# Mutating a nanobody against the RNase III domain of Ribonuclease 3

The target was the RNase III domain of Ribonuclease 3 from Azorhizobium caulinodans.

Target sequence: FAALEARLGHSFADRSHLVLALTHISSVKGQAVRVRSYQRLEFLGDHVLGSVVSHMLYAAFPKAEEGELSRRLAELVREEACAEVAQDMGLGPYLRLGPGEAQSGARQRRAILADVAEAVVAAVYLDGG

Starting nanobody, numbered sequentially along the chain: QLQLVESGGGLVQAGGSMRLSCAASGSIFLKIDGWHRQAPGKQRELVAAIIRDIINPDDSVKGRFTISRDNTKNTVYLQMNSLKVEDTAVYYCARIRFTIYGPEDYWGQGTQVTVSS

Co-folded model of the target and the binder:
Amino acid sequence: FAALEARLGHSFADRSHLVLALTHISSVKGQAVRVRSYQRLEFLGDHVLGSVVSHMLYAAFPKAEEGELSRRLAELVREEACAEVAQDMGLGPYLRLGPGEAQSGARQRRAILADVAEAVVAAVYLDGG
Amino acid sequence: QLQLVESGGGLVQAGGSMRLSCAASGSIFLKIDGWHRQAPGKQRELVAAIIRDIINPDDSVKGRFTISRDNTKNTVYLQMNSLKVEDTAVYYCARIRFTIYGPEDYWGQGTQVTVSS
């Protein structure tokens, strides 16, 4: 994980959050699969990302009205943008996938990469960064 | 440690052009890159900011200055056209890293831009 942590700009004190953020539901068996995969982290990460990006926009565009800030926020945090972030960070190779999903090319699937990007944001946040 | 290194400043005649460069390594995710300037006896002011590909030039330089970023070179640029004597200042590259706990500011050493009439 050292190479990934360098790209994230964060060294985990507890890598368990990062491992969970990289765990696709297809790789988990039994009960509570949504709790033991990245779904809850994705939920948290969506809100953390929105908060941080909102702060960035507020600071960078001091003369912009709230409507413009809202449009910029949507642009910066939409699925396509998050997928691009995930690709730039090289998250795909670290995904924990079930064999069927791995064979189907899930490591490159835009929707999965976007979800994982948000989950990783939450993992970094919980680890104090 | 993040280091910001400016280059490209100097003396230029009014009406001329100049490009400032700032070496700024690392991911641009959750970061604002920008240029600020400080003229003698004045407070440091924002010249232009960039988030990913979204730019915000200050009204005073809009249409004359363009901020951009080359991610393959980890370099932020300020292209300055139609320079005026009042653009004379020390220009600083800045990066602001945002977390849920607040911003962290990183500044370069500054580069002097002098516009002669």

All structures and effects on binding described here were predicted by computation, not measured in a laboratory.

## Round 1: L30I + N56L

With L30I + N56L, predicted binding was greatly reduced, and no reliable complex emerged. Binder Leu30 had rested against target Val52 and Met56, while binder Asn56 had touched target Phe61 and hydrogen-bonded to the Ala60 backbone. A leucine side chain cannot form that bond, although either mutation could have been responsible.

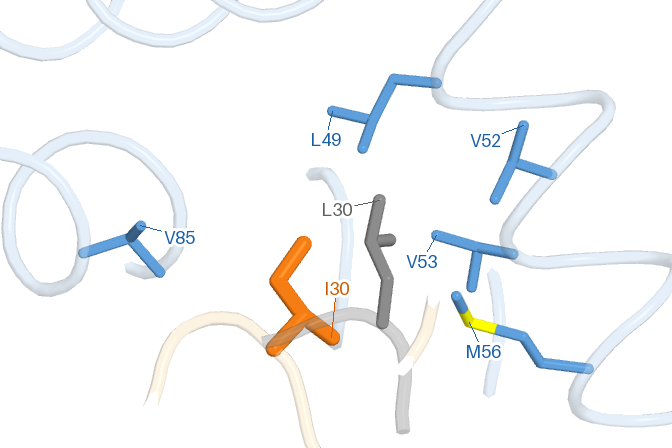
L30I beside target Val52 and Met56, with the old side chain gray, the new one orange and target residues blue. These views use one predicted model apiece and draw its polar contacts as dashes; a bond that most other predictions lack is treated as absent in the text.

## Round 2: D53H + I54L

D53H + I54L was predicted to strengthen binding and became the running best. Binder Asp53, in CDR2, had placed a negative charge beside target Glu75, whereas histidine hydrogen-bonded to that glutamate. Binder Leu54 retained isoleucine's packing against target Phe61, Arg72 and Leu76, but not Glu75. Relief of charge repulsion was a plausible cause, though not isolated.

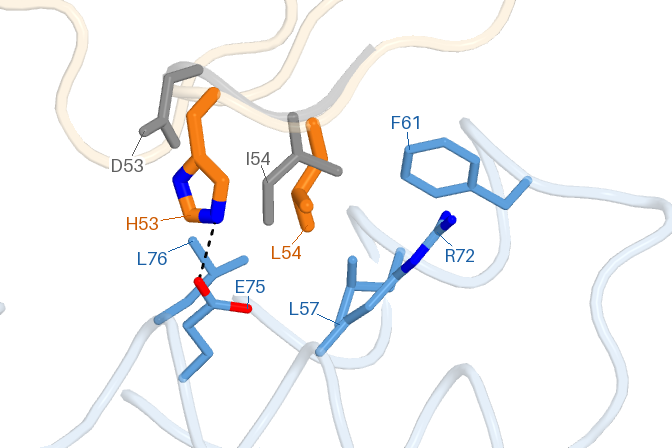
D53H + I54L near target Phe61, Arg72, Glu75 and Leu76.

## Round 3: L30F + I51V

The modelled interface deteriorated with L30F + I51V. Binder Phe30 reached further than leucine, adding target Leu49, Val53 and Val121. Binder Ile51, however, had packed against target Met56, Leu57 and Ala60, and the shorter valine only grazed the surface. That loosening may have outweighed the added contacts.

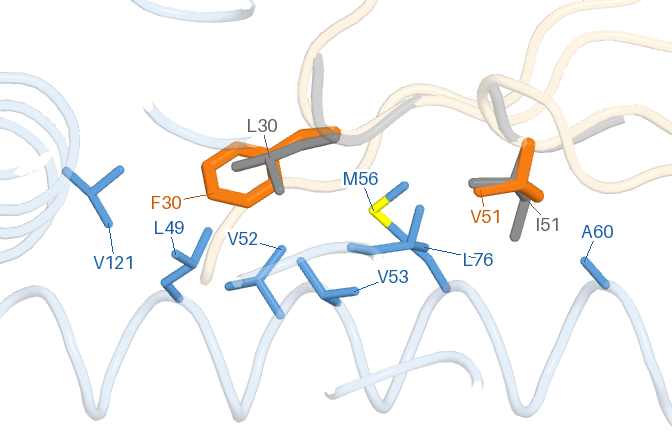
L30F + I51V among target Leu49, Val52, Met56 and Ala60.

## Round 4: F29I + L54A

F29I + L54A was expected to give a much weaker binder, with no convincing placement on the target. Binder Phe29, in CDR1, had covered a hydrophobic patch of target Leu49, Val85, Met89 and Val121. Shrinking both it and binder Leu54 probably removed packing from two loops at once.

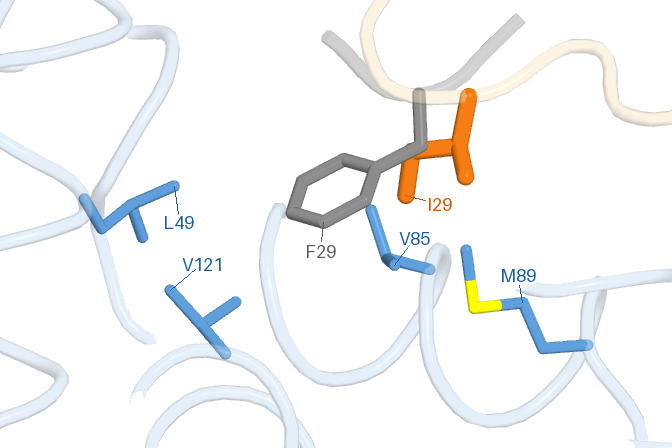
F29I, overlaid on the earlier design's pose, with target Leu49, Val85, Met89 and Val121.

## Round 5: L30F + I55P

The L30F + I55P variant was predicted to bind more weakly. Binder Phe30 again added target Leu49 and Val121, while binder position 55 only brushed target Phe61 before and after. Extra contacts at position 30 had twice brought no net benefit, though proline might also have constrained CDR2 unfavorably.

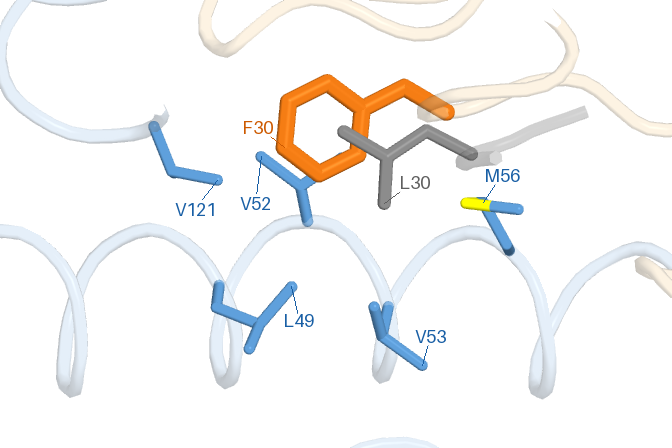
L30F facing target Leu49, Val52, Met56 and Val121.

## Round 6: L54W + I100D

L54W + I100D was predicted to weaken binding severely, leaving the complex unresolved. Binder Ile100, in CDR3, had lain against target Val52 and Tyr125, where burying a charge would be costly. Tryptophan may also have been too bulky for leucine's place beside target Phe61 and Leu76.

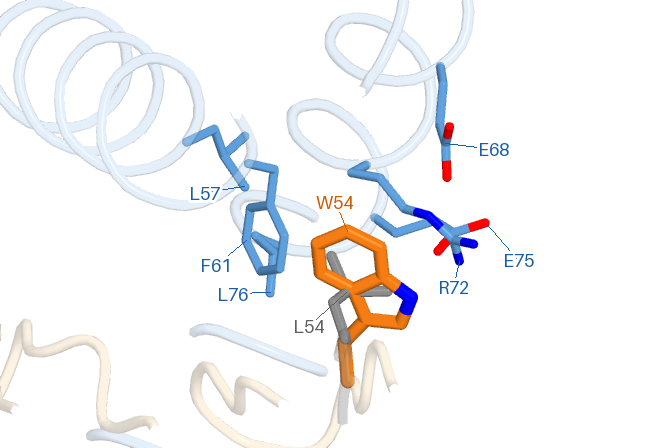
L54W with target Phe61, Arg72 and Leu76.

## Round 7: F29V + Y101H

After F29V + Y101H, the modelled interface deteriorated sharply. Binder Val29 kept target Val85 and Met89 but lost Leu49 and Val121. Binder Tyr101 had packed against target Tyr125, Gly128 and Gly129 and bonded to the Tyr125 backbone; histidine offered only a hydrogen bond to the Gly128 backbone. Both smaller residues apparently covered too little surface.

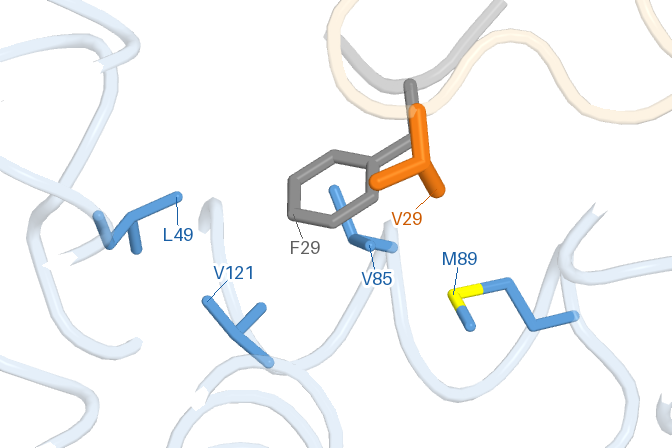
F29V beside target Leu49, Val85, Met89 and Val121.

## Round 8: R97V + Y101F

R97V + Y101F reduced predicted binding. Binder Arg97 and Tyr101 had hydrogen-bonded to the target backbone at Gly9 and Tyr125, respectively. Valine made no lasting contact, and phenylalanine merely skimmed target Gly128. The tyrosine hydroxyl may have held its ring in place, but the two losses could not be separated.

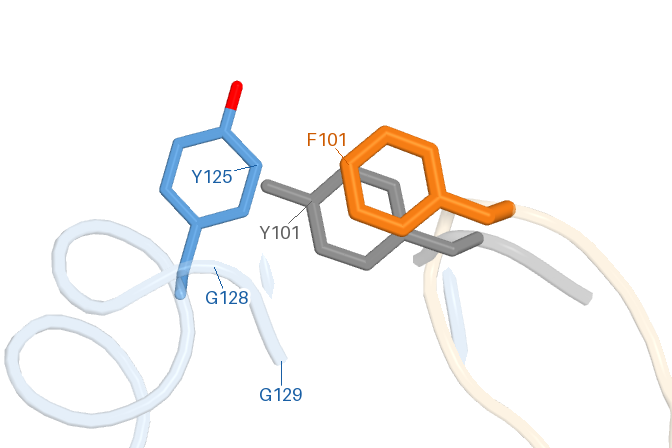
Y101F near target Tyr125, Gly128 and Gly129.

## Round 9: I100P + P103S

The I100P + P103S variant was predicted to bind far more tightly and became the running best. Binder Pro100 kept target Val52 and Tyr125 and added Val48, while binder Ser103 gave up proline's faint contact with target His55. In CDR1, binder Ser27 gained hydrogen bonds to the backbone of target Arg7 and Leu8, and binder Ile28 paired its backbone with that of target Arg7. Packing against target Leu49 and Ala59 diminished. Relocating the proline may have reshaped CDR3 and let the nanobody settle differently.

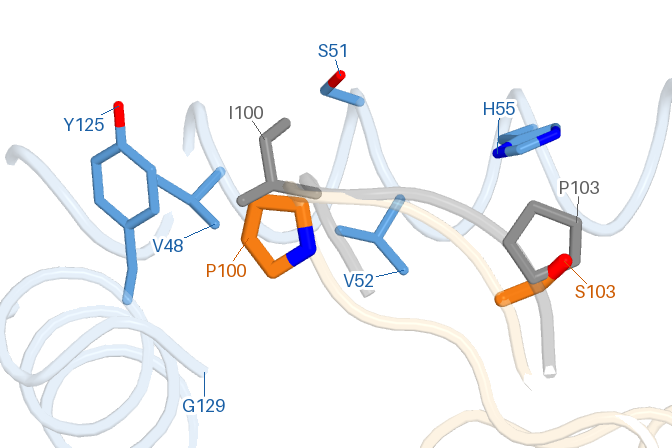
I100P + P103S with target Val48, Val52, His55 and Tyr125.

## Round 10: L54Y + T99Q

L54Y + T99Q was expected to yield a weaker binder. Binder Tyr54 met the same residues as leucine, and binder Gln99 exchanged packing against target Gly129 for bonds to the Leu8 and Gly9 backbone. Meanwhile, the hydrogen bonds from binder Ser27 to target Leu8 and from binder Ile28 to target Arg7 disappeared. Glutamine may have competed with CDR1 for that stretch.

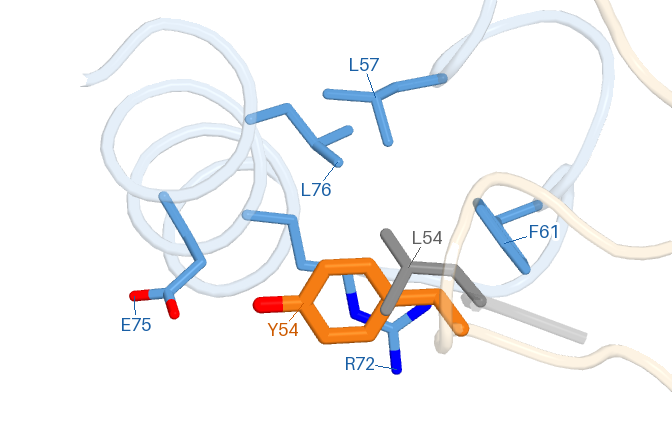
L54Y beside target Phe61, Arg72 and Leu76.

## Round 11: F98H + P100F

With F98H + P100F, predicted binding was reduced. Binder His98 still lay against target His55 and Met56, binder Phe100 traded target Val52 for Ser51, and binder Ser27 lost its bond to target Leu8. The more polar histidine may have suited the methionine less well.

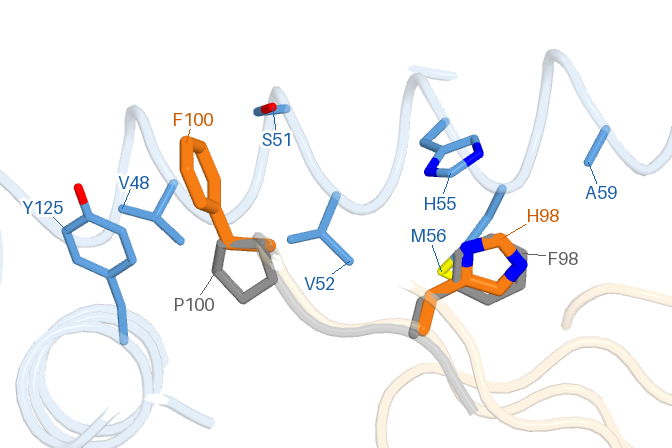
F98H + P100F along target Val48, Ser51, His55 and Met56.

## Round 12: I51N + F98L

I51N + F98L was predicted to weaken binding greatly, and no dependable binding mode was found. Binder Ile51 and Phe98 had both contacted target Met56. Introducing a polar amide and removing an aromatic ring plausibly disrupted the hydrophobic cluster around it.

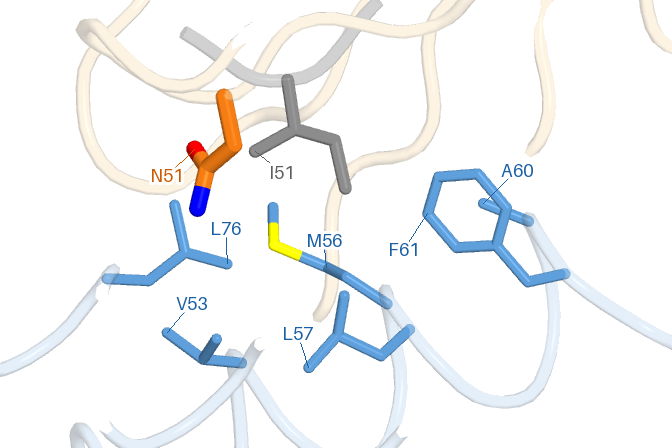
I51N near target Met56, Leu57 and Ala60.

## Round 13: L30I + Y101G

The modelled interface deteriorated markedly with L30I + Y101G. Binder Ile30 preserved contact with target Val52 and Met56, but binder Gly101 retained none of tyrosine's interactions, and CDR1 lost bonds to target Arg7 and Leu8. The missing tyrosine seemed the likelier cause, although L30I had also accompanied the large decline in round 1.

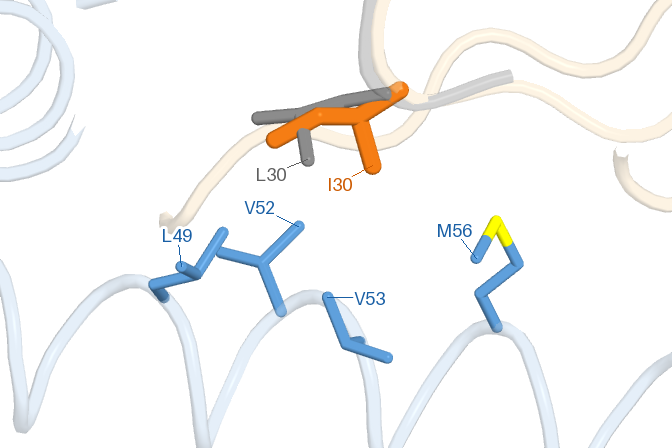
L30I with target Leu49, Val52, Val53 and Met56.

## Round 14: F29R + I55V

The F29R + I55V variant was predicted to bind more weakly. Binder Arg29 kept target Val85 and Met89 but lost Leu8 and Val121, and neighboring CDR1 hydrogen bonds broke. Binder position 55 remained marginal, so a charge on the hydrophobic patch was the more plausible explanation.

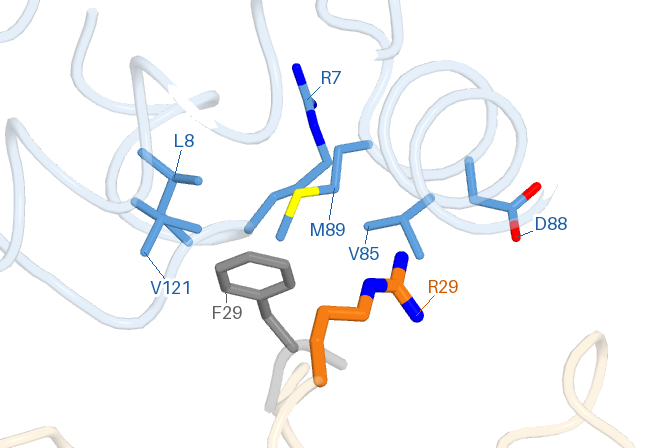
F29R among target Leu8, Val85, Met89 and Val121.

## Round 15: I32L + F98E

I32L + F98E was expected to produce a far weaker binder. Binder Leu32 kept isoleucine's contacts with target Met56 and Ala60, and binder Glu98 even added a hydrogen bond to target His55. That bond perhaps could not repay placing a carboxylate against target Met56. CDR1 also lost interactions with target Arg7, Leu8 and Asp88.

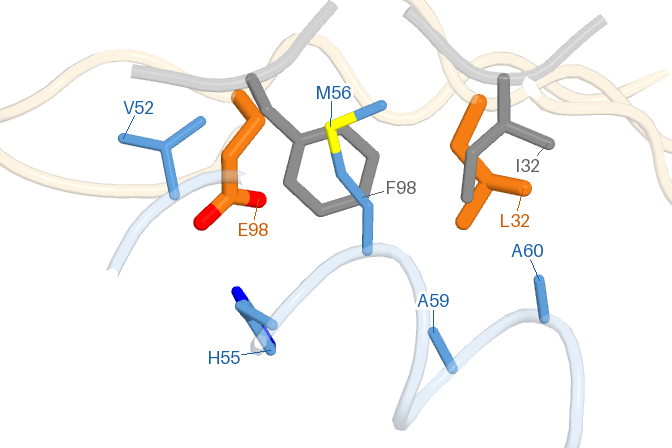
I32L + F98E facing target His55, Met56 and Ala60.

## Round 16: L54I + P100Y

L54I + P100Y left predicted binding essentially unchanged, and the running best was retained. Binder Ile54 matched leucine's contacts, while binder Tyr100 packed against target Val48, Ser51 and Tyr125. The CDR1 bonds survived, suggesting that they did not require proline itself.

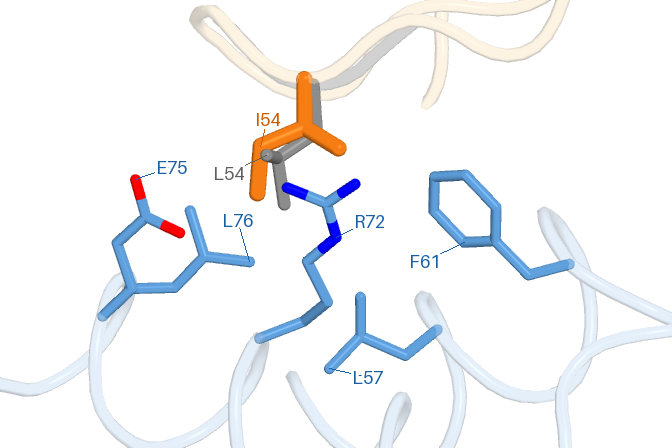
L54I near target Phe61, Arg72 and Leu76.

## The resulting design and what the predictions favored

The best design overall came from round 9. It carried D53H + I54L + I100P + P103S, had a confidently modelled interface and was predicted to bind far more tightly than the starting nanobody.

Final sequence: QLQLVESGGGLVQAGGSMRLSCAASGSIFLKIDGWHRQAPGKQRELVAAIIRHLINPDDSVKGRFTISRDNTKNTVYLQMNSLKVEDTAVYYCARIRFTPYGSEDYWGQGTQVTVSS

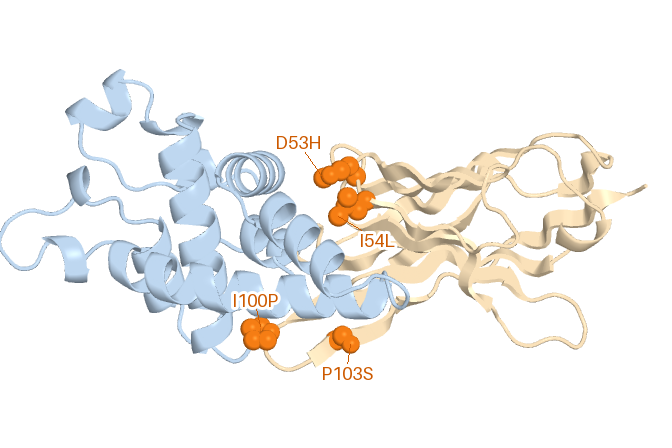
The whole final complex, with the target pale blue, the binder pale orange and the side chains of D53H + I54L + I100P + P103S as orange spheres.

The predictions favored hydrophobic coverage of the target's helices: binder Phe29 against target Val85, Met89 and Val121, and binder Leu30, Ile32, Ile51 and Phe98 around target Met56. Binder position 54 suited leucine or isoleucine, and position 100 suited proline or tyrosine alongside Ser103. The favored polar contacts joined binder His53 to target Glu75, and binder Ser27, Ile28, Asn56, Arg97 and Tyr101 to the target backbone.

Because mutations came in pairs, preferences at single positions remained inferences. Within that limit, the predictions argued against charges at binder positions 29, 98 and 100, an acid beside target Glu75, smaller residues at binder positions 29, 51 and 101, and alanine or large aromatics at 54. They also gave no support to replacing binder Leu30, or to gaining contacts at the expense of the CDR1 hydrogen bonds.